Designing a minibinder against a KH domain-containing protein

The site on this K Homology domain-containing protein, from unclassified Candidatus Micrarchaeota, posed a mixed chemical problem. Aromatic rings needing nonpolar cover lay among charged side chains and exposed backbone groups, which give up their water readily only for a polar partner. A helical minibinder of 68 residues had to accommodate both.

Target sequence: MRLVALPKKTLNLLAKNNREELREVERAAGVKIKLSEEDAEIEAGADNPGSEWEAEQVLLALEAGFPAKQALKLLKEDYFMEKIDLGQAFRGNESQVTRYKARVIGSEGRAKKKIEEITGAFVAVGDESVAVIGKFEELKDAKEAVIRLLEGAPHANVFHFLERKKKREESA

Starting binder: DDEELDLILQILYKMLKKKPPPKEAAEIVDKFAENEELKKKLKEILKSEKDSPDIYKKLEKLIEEFAQ

In silico complex, binder last:
């Protein structure tokens, strides 16, 4: 049994729609999940003793803002997640956090989608974080792109850098 | 720093899941996450930034040292 502390907002989100996303996690990971006011309690069946740890990773991805389909990729052998904490990066300056989040999303979500298209990774923008899910090289490339956008690099320069880097990796 | 630790712990889990049963993999990962010396060694391994073969070899050696 594992206990996972989650923000109230996340626990409310997981409870919505008759726990539809949570049941999907339970089915895919082979676990039972019970929500409380402060925690998710994860219990695996006898046949899946490590599934509690994997389910915890999926819940953390849901907290980061990934839809269940993307979060569940973490159950696969080659998929990993990284999360960039914006609150720490900008020392709690909320107006800067909001501004830099908007740079990562871009007009109508186009910047986020462009990063995802070039790298193959998934990107989620949370309240105080930006997270990426992908295979190891996809994850590295997407994280670099996000960091460059957060540092103020022009969008076109970031996409061009990603496209050149991706082309080199394919030729190697 | 914590981002690097989280990534290398995920890599460690997935490597251990293939060799030992998944329950033992989670227990080892938890012990590594709680030990300051092992955390430092895990972060050093990730900084090699090589393809998975180099990381896996270094992780296997670290696990063998931990088991002794």
């Amino acid at each position: 049994m594992r206990l996972v502390a989650l923000p109230k907002k996340t626990l409310n989100l997981l409870a919505k729609n008759n726990r539809e996303e949570l049941r999907e996690v339970e089915r895919a990971a082979g676990v039972k999940i019970k929500l409380s006011e402060e925690d998710a309690e994860i219990e695996a069946g006898a046949d899946n003793p490590g599934s509690e740890w994997e389910a915890e990773q999926v819940l953390l991805a849901l907290e980061a803002g990934f839809p269940a389909k993307q979060a569940l990729k973490l159950l696969k052998e080659d998929y990993f997640m990284e999360k960039i904490d914006l609150g720490q990066a900008f020392r709690g300056n909320e107006s800067q956090v909001t501004r830099y989040k908007a740079r990562v999303i871009g007009s109508e979500g186009r910047a986020k989608k462009k990063i995802e298209e070039i790298t193959g990774a998934f990107v989620a923008v949370g309240d105080e974080s930006v997270a990426v899910i992908g295979k190891f090289e996809e994850l590295k490339d997407a994280k670099e792109a996000v960091i460059r956008l957060l540092e103020g690099a022009p969008h076109a320069n970031v996409f061009h850098f990603l496209e050149r880097k991706k082309k080199r990796e394919e030729s190697a | 720093d914590d981002e690097e630790l989280d990534l290398i712990l995920q890599i460690l889990y997935k490597m251990l899941k293939k060799k030992p049963p998944p329950k033992e993999a989670a227990e080892i990962v938890d012990k590594f996450a709680e030990n300051e010396e092992l955390k430092k060694k895990l972060k050093e391994i990730l900084k090699s930034e090589k393809d998975s073969p180099d990381i896996y070899k270094k992780l296997e050696k670290l696990i063998e040292e931990f088991a002794q």

All structures and binding outcomes here were computed rather than measured.

In the starting model, binder helix 1 laid Leu7, Gln10, Ile11 and Tyr13 across the target's Trp53, Phe80 and Phe136, while its lysines met backbone groups and glutamates. Helix 2 also covered target Trp53. Each design was built on the best one so far, called the reference, and compared with it.

1. Per the model, E3G+K23A moved binding sharply upward. Binder Glu3, in helix 1, had rested against target Lys83 and Ile84, and binder Lys23, in helix 2, against target Pro49. The glycine only grazed target Glu82 and Lys83, and the alanine only grazed Pro49. Removing an acid near Glu82 or trimming a long side chain may have helped, but neither substitution was tested alone. This became the reference.

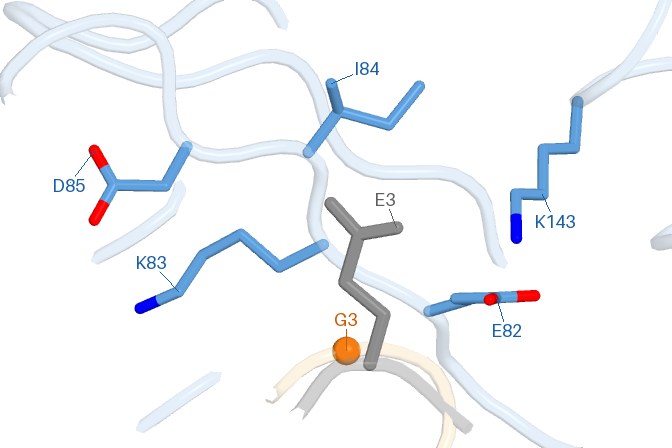
E3G beside target Glu82, Lys83 and Ile84, with the old side chain gray, the new residue orange and target residues blue. Here and below, any dashes link polar atoms that lie close in one sampled model; only those that persist from model to model count as bonds in the text.

2. Grafting D1E+K18L onto the reference loosened its predicted grip. Binder Lys18, in helix 1, had formed a salt bridge with target Glu77, which leucine could only brush, and binder Asp51 now lay near the like-charged target Glu137. Position 1 made no lasting contact, so the lost ion pair seemed the likelier cause. Neither substitution was kept.

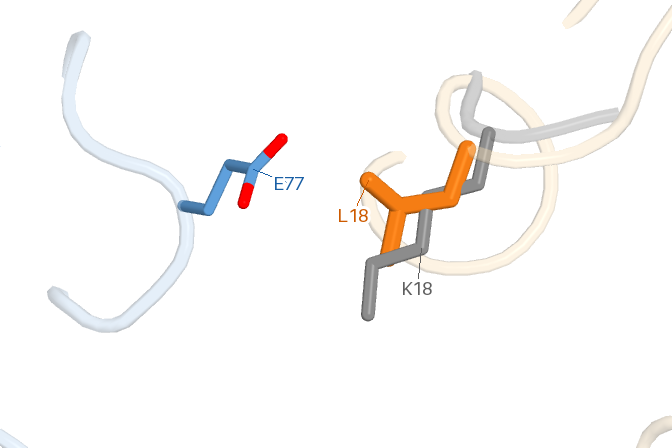
K18L beside target Glu77.

3. For K31R+K47A+Y56F, the predicted direction of binding was upward. Binder positions 31 and 47 stayed off the interface, and position 56, in helix 4, gave up a faint contact with target Phe80. Binder Glu4 also came near target Glu82, another acid. These contacts did not explain the gain, but all three substitutions entered the reference.

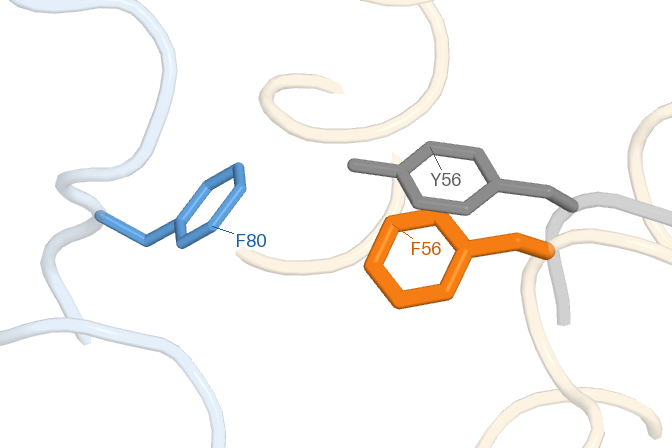
Y56F near target Phe80.

4. With L7Y+V29M, the computed result was a large loss of binding. Binder Leu7 had nestled among target Phe80, Glu82 and Leu139, and binder Val29 against target Trp53. The variant could not be placed reliably, so crowding by the larger side chains was only an inference. The reference stood.

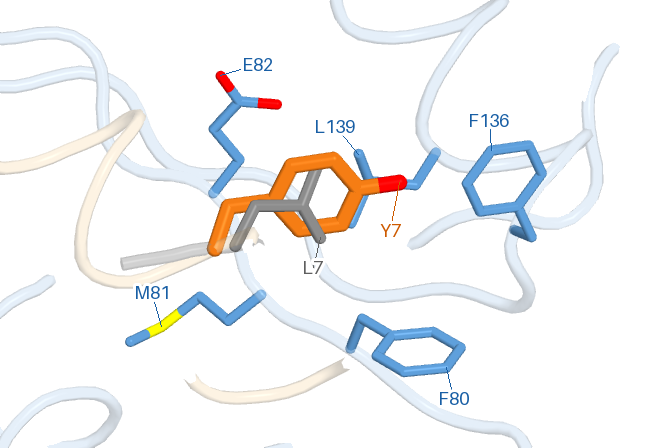
L7Y among target Phe80, Glu82, Phe136 and Leu139.

5. Introduced into helix 2, P22K+A23E+A25S impaired predicted binding and was dropped. Binder Glu23 skimmed target Asp47 as well as the Pro49 that alanine had grazed, and binder Tyr13 settled against target Gly50. Binder positions 22 and 25 had no regular partner on the target, and the contacts left the loss unexplained.

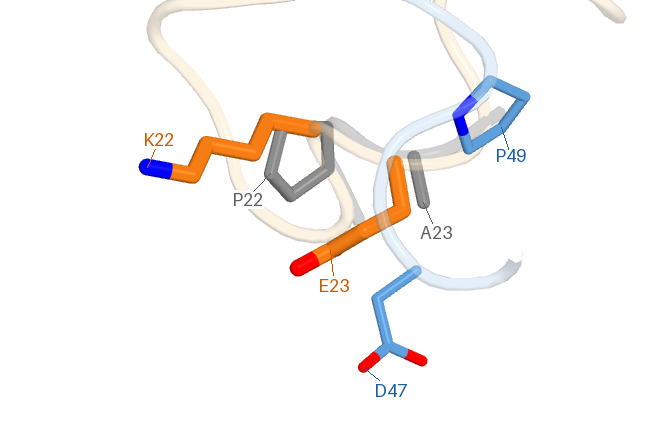
A23E and P22K, with target Asp47 and Pro49.

6. Modelling D1S+I8L+A23E+K58Q suggested better binding. This time binder Glu23 lay properly against target Pro49, presumably offering its methylenes to the ring, while binder Ile55 eased away from target Phe136. The other three substituted positions stayed clear of the target. Since A23E had also appeared in the preceding loss, it could not take the credit alone. All four were carried into the new reference.

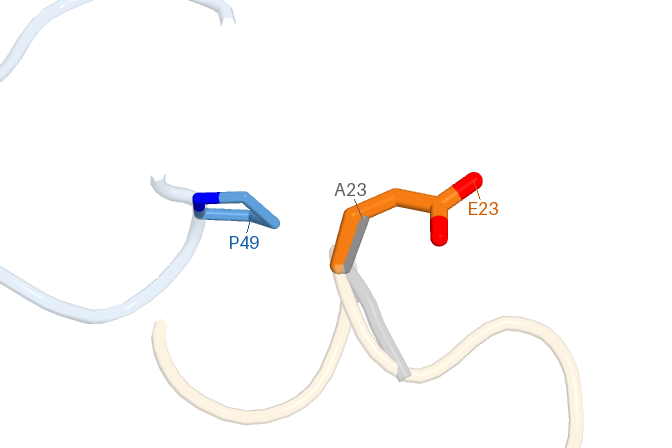
A23E beside target Pro49.

7. After L7M+K14V+A26H+V29I, modelled binding moved steeply downward, with no dependable placement of the binder. Its Lys14, in helix 1, had hydrogen-bonded to the backbone of target Leu74, Lys76 and Tyr79 while lying along Glu77 and Phe80. A valine side chain cannot donate such bonds. The other substitutions altered residues covering target Phe80, Leu139 and Trp53, so the blame could not be apportioned. None was retained.

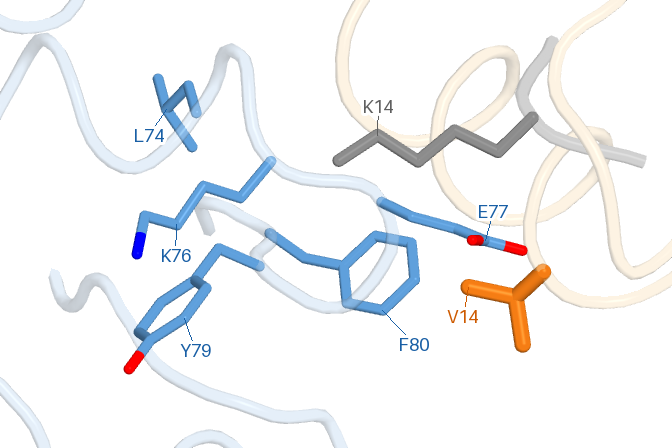
K14V laid onto the earlier design's pose, with target Leu74, Lys76, Glu77, Tyr79 and Phe80.

8. Adding I11V+N35S weakened the predicted hold on the target, and the reference remained. Binder Ile11 had spanned target Phe80 and Phe136, whereas valine, one carbon smaller, reached only Phe80. The binder shifted, and its Glu4 lost a salt bridge to target Lys143. Loop position 35 stayed out of contact, although an indirect effect from it could not be excluded.

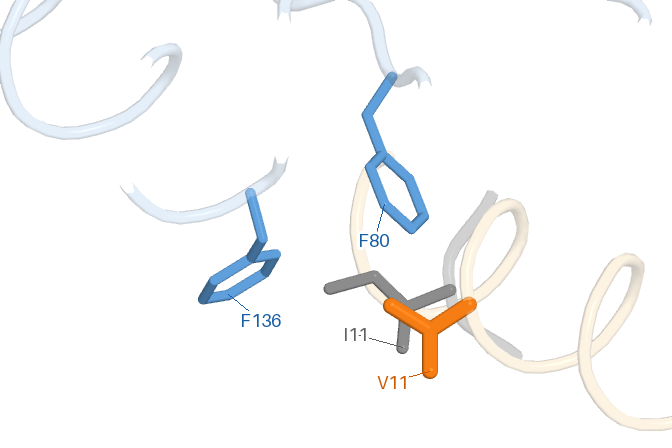
I11V with target Phe80 and Phe136.

9. The prediction for I11V+L38F pointed downward, so it was set aside. Here binder Val11 kept both target phenylalanines, and binder Leu7 and Ile55 gained contact with target Phe136. Position 38, in helix 3, did not engage the target. A bulkier ring there might have disturbed the binder's own packing, but the interface showed no clear cause.

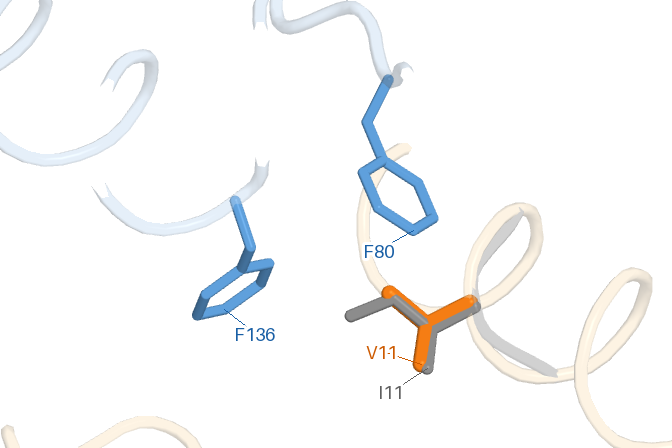
I11V beside target Phe80 and Phe136.

10. R31K+E49A+F56K gave a large predicted loss relative to the reference and was discarded. Binder Phe56 had by now come to rest on target Phe136. Lysine instead ended up skirting target Pro49 and Gly50 in a shifted pose, where binder Lys31 and Phe32 met Phe136 and binder Ile11 left it. Position 49 remained uninvolved. Replacing an aromatic partner with a charge plausibly drove the rearrangement, though it was not tested separately.

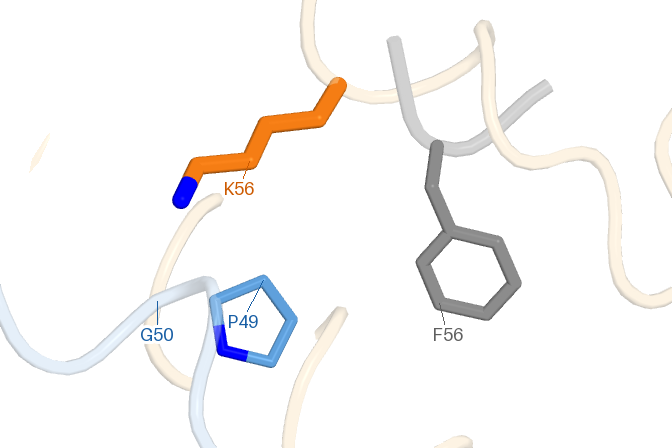
F56K with target Pro49 and Gly50, the old binder laid onto the new pose.

11. In this binder, I11V+P22K+E60R severely impaired computed binding and was not adopted. The pose shifted, and binder position 60, previously an uninvolved glutamate in helix 4, now put an arginine near target Arg2. Binder Val11 lost target Phe136, binder Ala26 lost target Trp53, and the salt bridge to target Lys143 broke. Position 22 still had no partner. Charge repulsion may have compounded the poorer aromatic coverage.

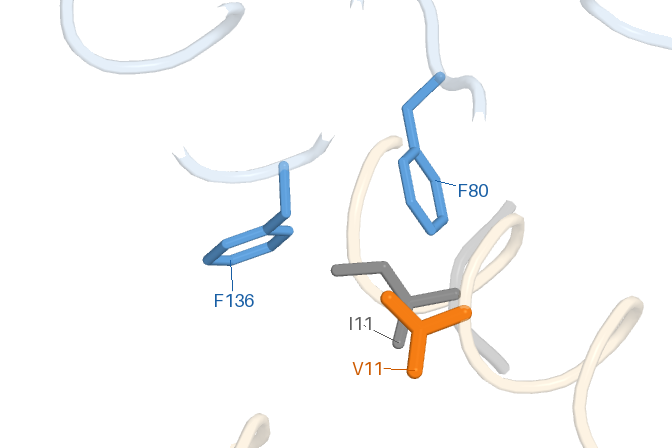
I11V near target Phe80 and Phe136.

12. The calculation for P22K+K61E+E64D suggested poorer binding, leaving the reference in place. None of these positions held the target before or after, yet the binder moved, parting its Ala26 from target Trp53 and its Glu4 from target Lys143. Proline often favors the start of a helix, so losing it from helix 2 may have mattered indirectly.

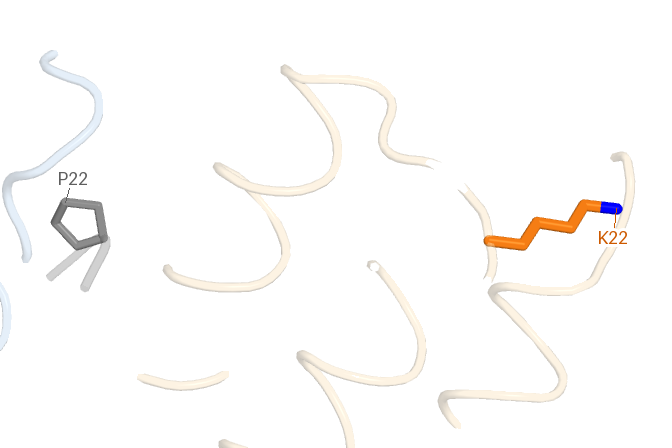
P22K, the old binder laid onto the new pose, with no target residue close enough to draw.

13. With G3E+L7V+K14H+A26V, binding fell far below the reference in the model, and no trustworthy complex emerged. Histidine is shorter than lysine and mostly neutral, so it was probably a poor match for the target backbone that binder Lys14 had engaged. The design also restored binder Glu3, shortened a side chain on target Phe80 and Leu139, and enlarged one on Trp53. It was rejected.

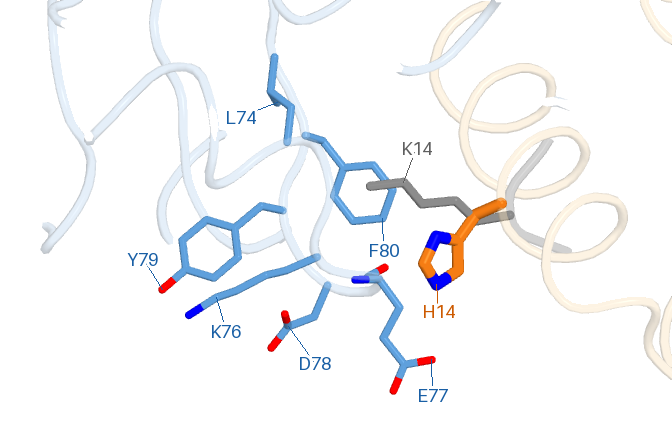
K14H with target Leu74, Lys76, Glu77, Tyr79 and Phe80.

14. Grafting on I11V+K14A+D30Q+S52R greatly loosened the expected grip and left the binding mode uncertain. Besides trimming binder Ile11 and Lys14, it neutralized binder Asp30, the salt-bridge partner of target Arg2. It also put a long arginine at binder Ser52, in helix 4, which had touched target Phe136 and hydrogen-bonded to Glu137. Any of these could have contributed, and none went forward.

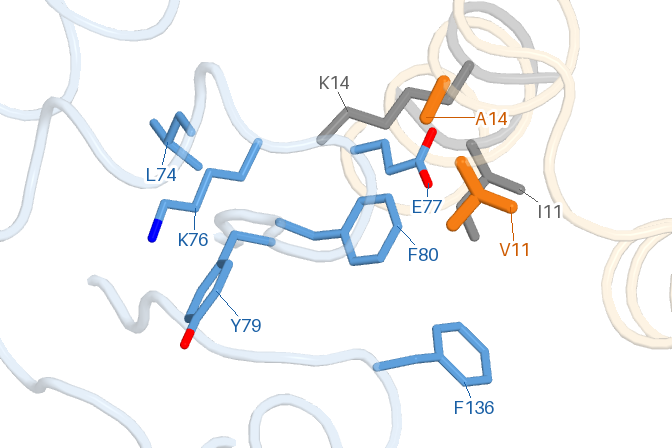
K14A and I11V with target Leu74, Lys76, Tyr79, Phe80 and Phe136.

15. For L7E+Q10I+K14A+I55W, the computed direction was strongly downward, without a reliable pose. Glutamate put a charge where binder Leu7 had covered nonpolar target residues. Isoleucine lacked the amide with which binder Gln10 had bonded to the backbone of target Met81, and the ammonium of binder Lys14 was gone again. Tryptophan added bulk where binder Ile55 had just reached target Phe136. These effects could not be separated, and the reference stayed.

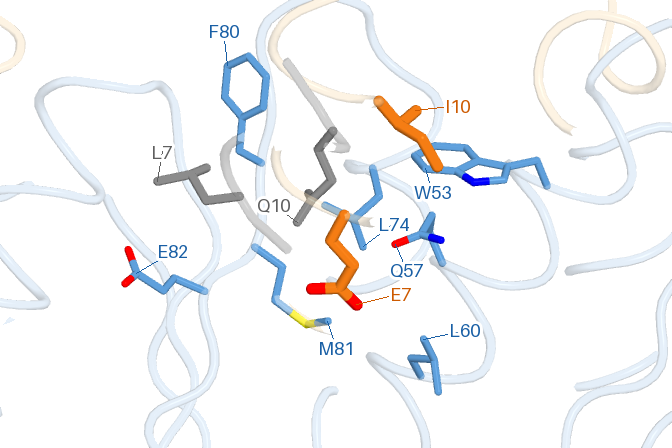
L7E and Q10I laid onto the earlier design's pose, with target Trp53, Phe80, Met81 and Glu82.

16. The I11V+P22K variant showed a loss in predicted binding and was not kept. Binder Val11 still met target Phe80 and Phe136, binder Leu7 added contact with Phe136, and binder Lys22 stayed off the target. With the interface largely preserved, the contacts offered no explanation, although the proline had again been removed.

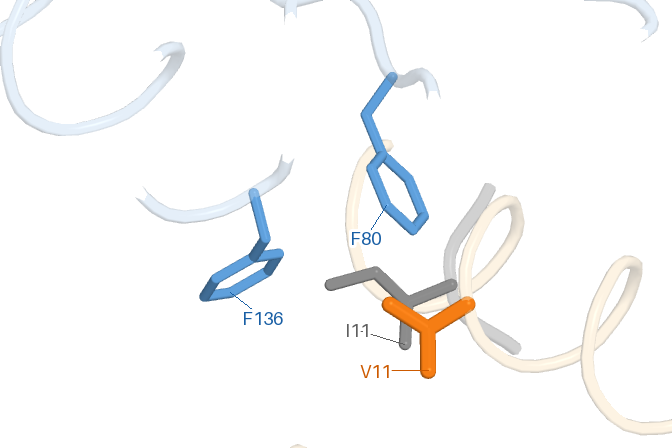
I11V alongside target Phe80 and Phe136.

17. When introduced together, P21S+K61E impaired modelled binding, so the reference was unchanged. Neither binder position, one in the loop before helix 2 and one in helix 4, engaged the target in either form. Any cause was presumably indirect, perhaps a looser loop or a more negative binder facing a site rich in glutamates.

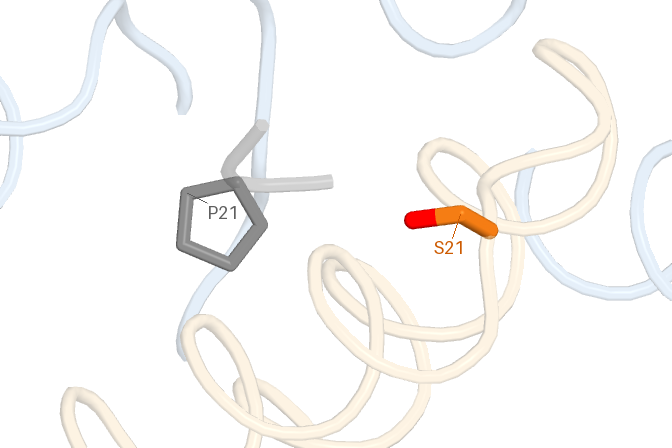
P21S, the old binder laid onto the new pose, with no target residue near enough to draw.

18. Modelling I11V+K40N suggested essentially unchanged binding, which did not displace the reference. Binder Val11 retained both target phenylalanines, binder Leu7 gained target Phe136, and position 40 in helix 3 remained outside the interface. Valine could evidently be tolerated, which cautioned against blaming it alone for the earlier losses.

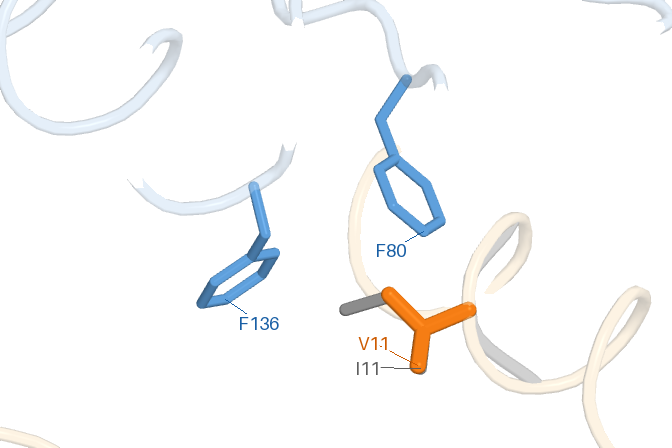
I11V next to target Phe80 and Phe136.

19. Per the model, K14R+K18R+S52M moved binding far downward, and the binder could not be positioned with confidence. Both arginines preserved positive charge, but a flat guanidinium may not fit the target backbone groups that had surrounded the compact ammonium of binder Lys14. Binder Lys18's pairing with target Glu77 was also at stake, and methionine could not replace binder Ser52's hydrogen bond to target Glu137. The reference was retained.

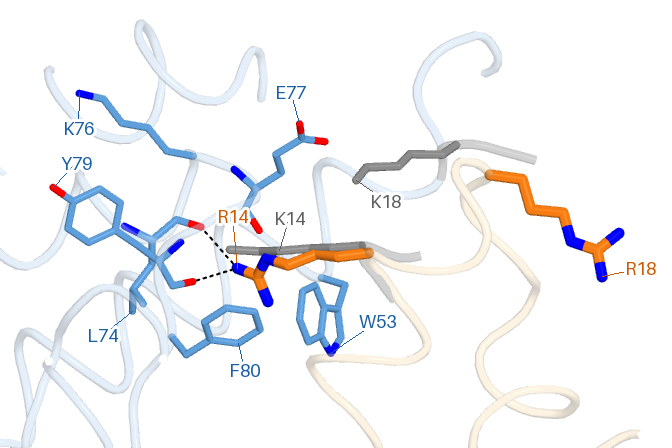
K14R and K18R with target Leu74, Lys76, Glu77, Tyr79 and Phe80.

The best overall was design 6, predicted to bind far better than the start, with a confidently modelled interface. Its net substitutions were D1S+E3G+I8L+K23E+K31R+K47A+Y56F+K58Q.

Final binder: SDGELDLLLQILYKMLKKKPPPEEAAEIVDRFAENEELKKKLKEILASEKDSPDIFKQLEKLIEEFAQ

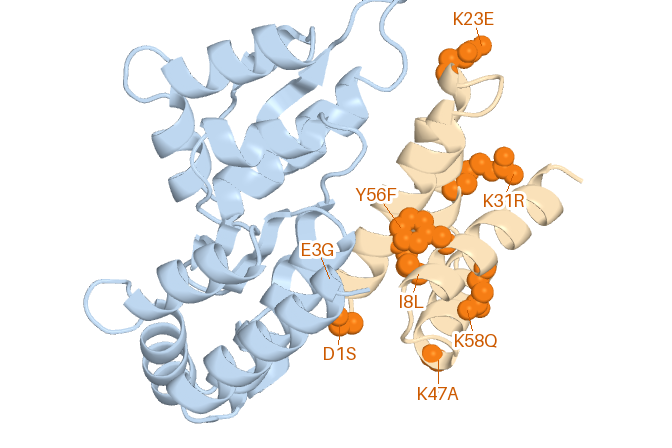
The final complex, with the target pale blue, the binder pale orange and side chains that differ from the start as orange spheres.

The predictions favored keeping the central face of binder helix 1 intact. That meant aliphatic Leu7 and Ile11 over the target's Phe80, Phe136 and Leu139 patch, with valine at 11 tolerated at best. Binder Gln10 and Tyr13 combined packing on target Trp53 with backbone hydrogen bonds, and binder Lys17 and Lys18 paired with target Glu54 and Glu77. Binder Lys14 addressed the backbone of target Leu74, Lys76 and Tyr79, and every design replacing it or Leu7 fared far worse, though always alongside other substitutions.

Around that face, the favored binder placed small nonpolar Ala26 and Val29 on target Trp53, Asp30 against target Arg2, and a small polar Ser52 and aromatic Phe56 at target Phe136. The predictions argued against combinations that resized or charged these packing residues, put a positive charge near target Arg2, or removed binder Pro21 or Pro22. The predicted gains came from substitutions at the rim of the interface and beyond it.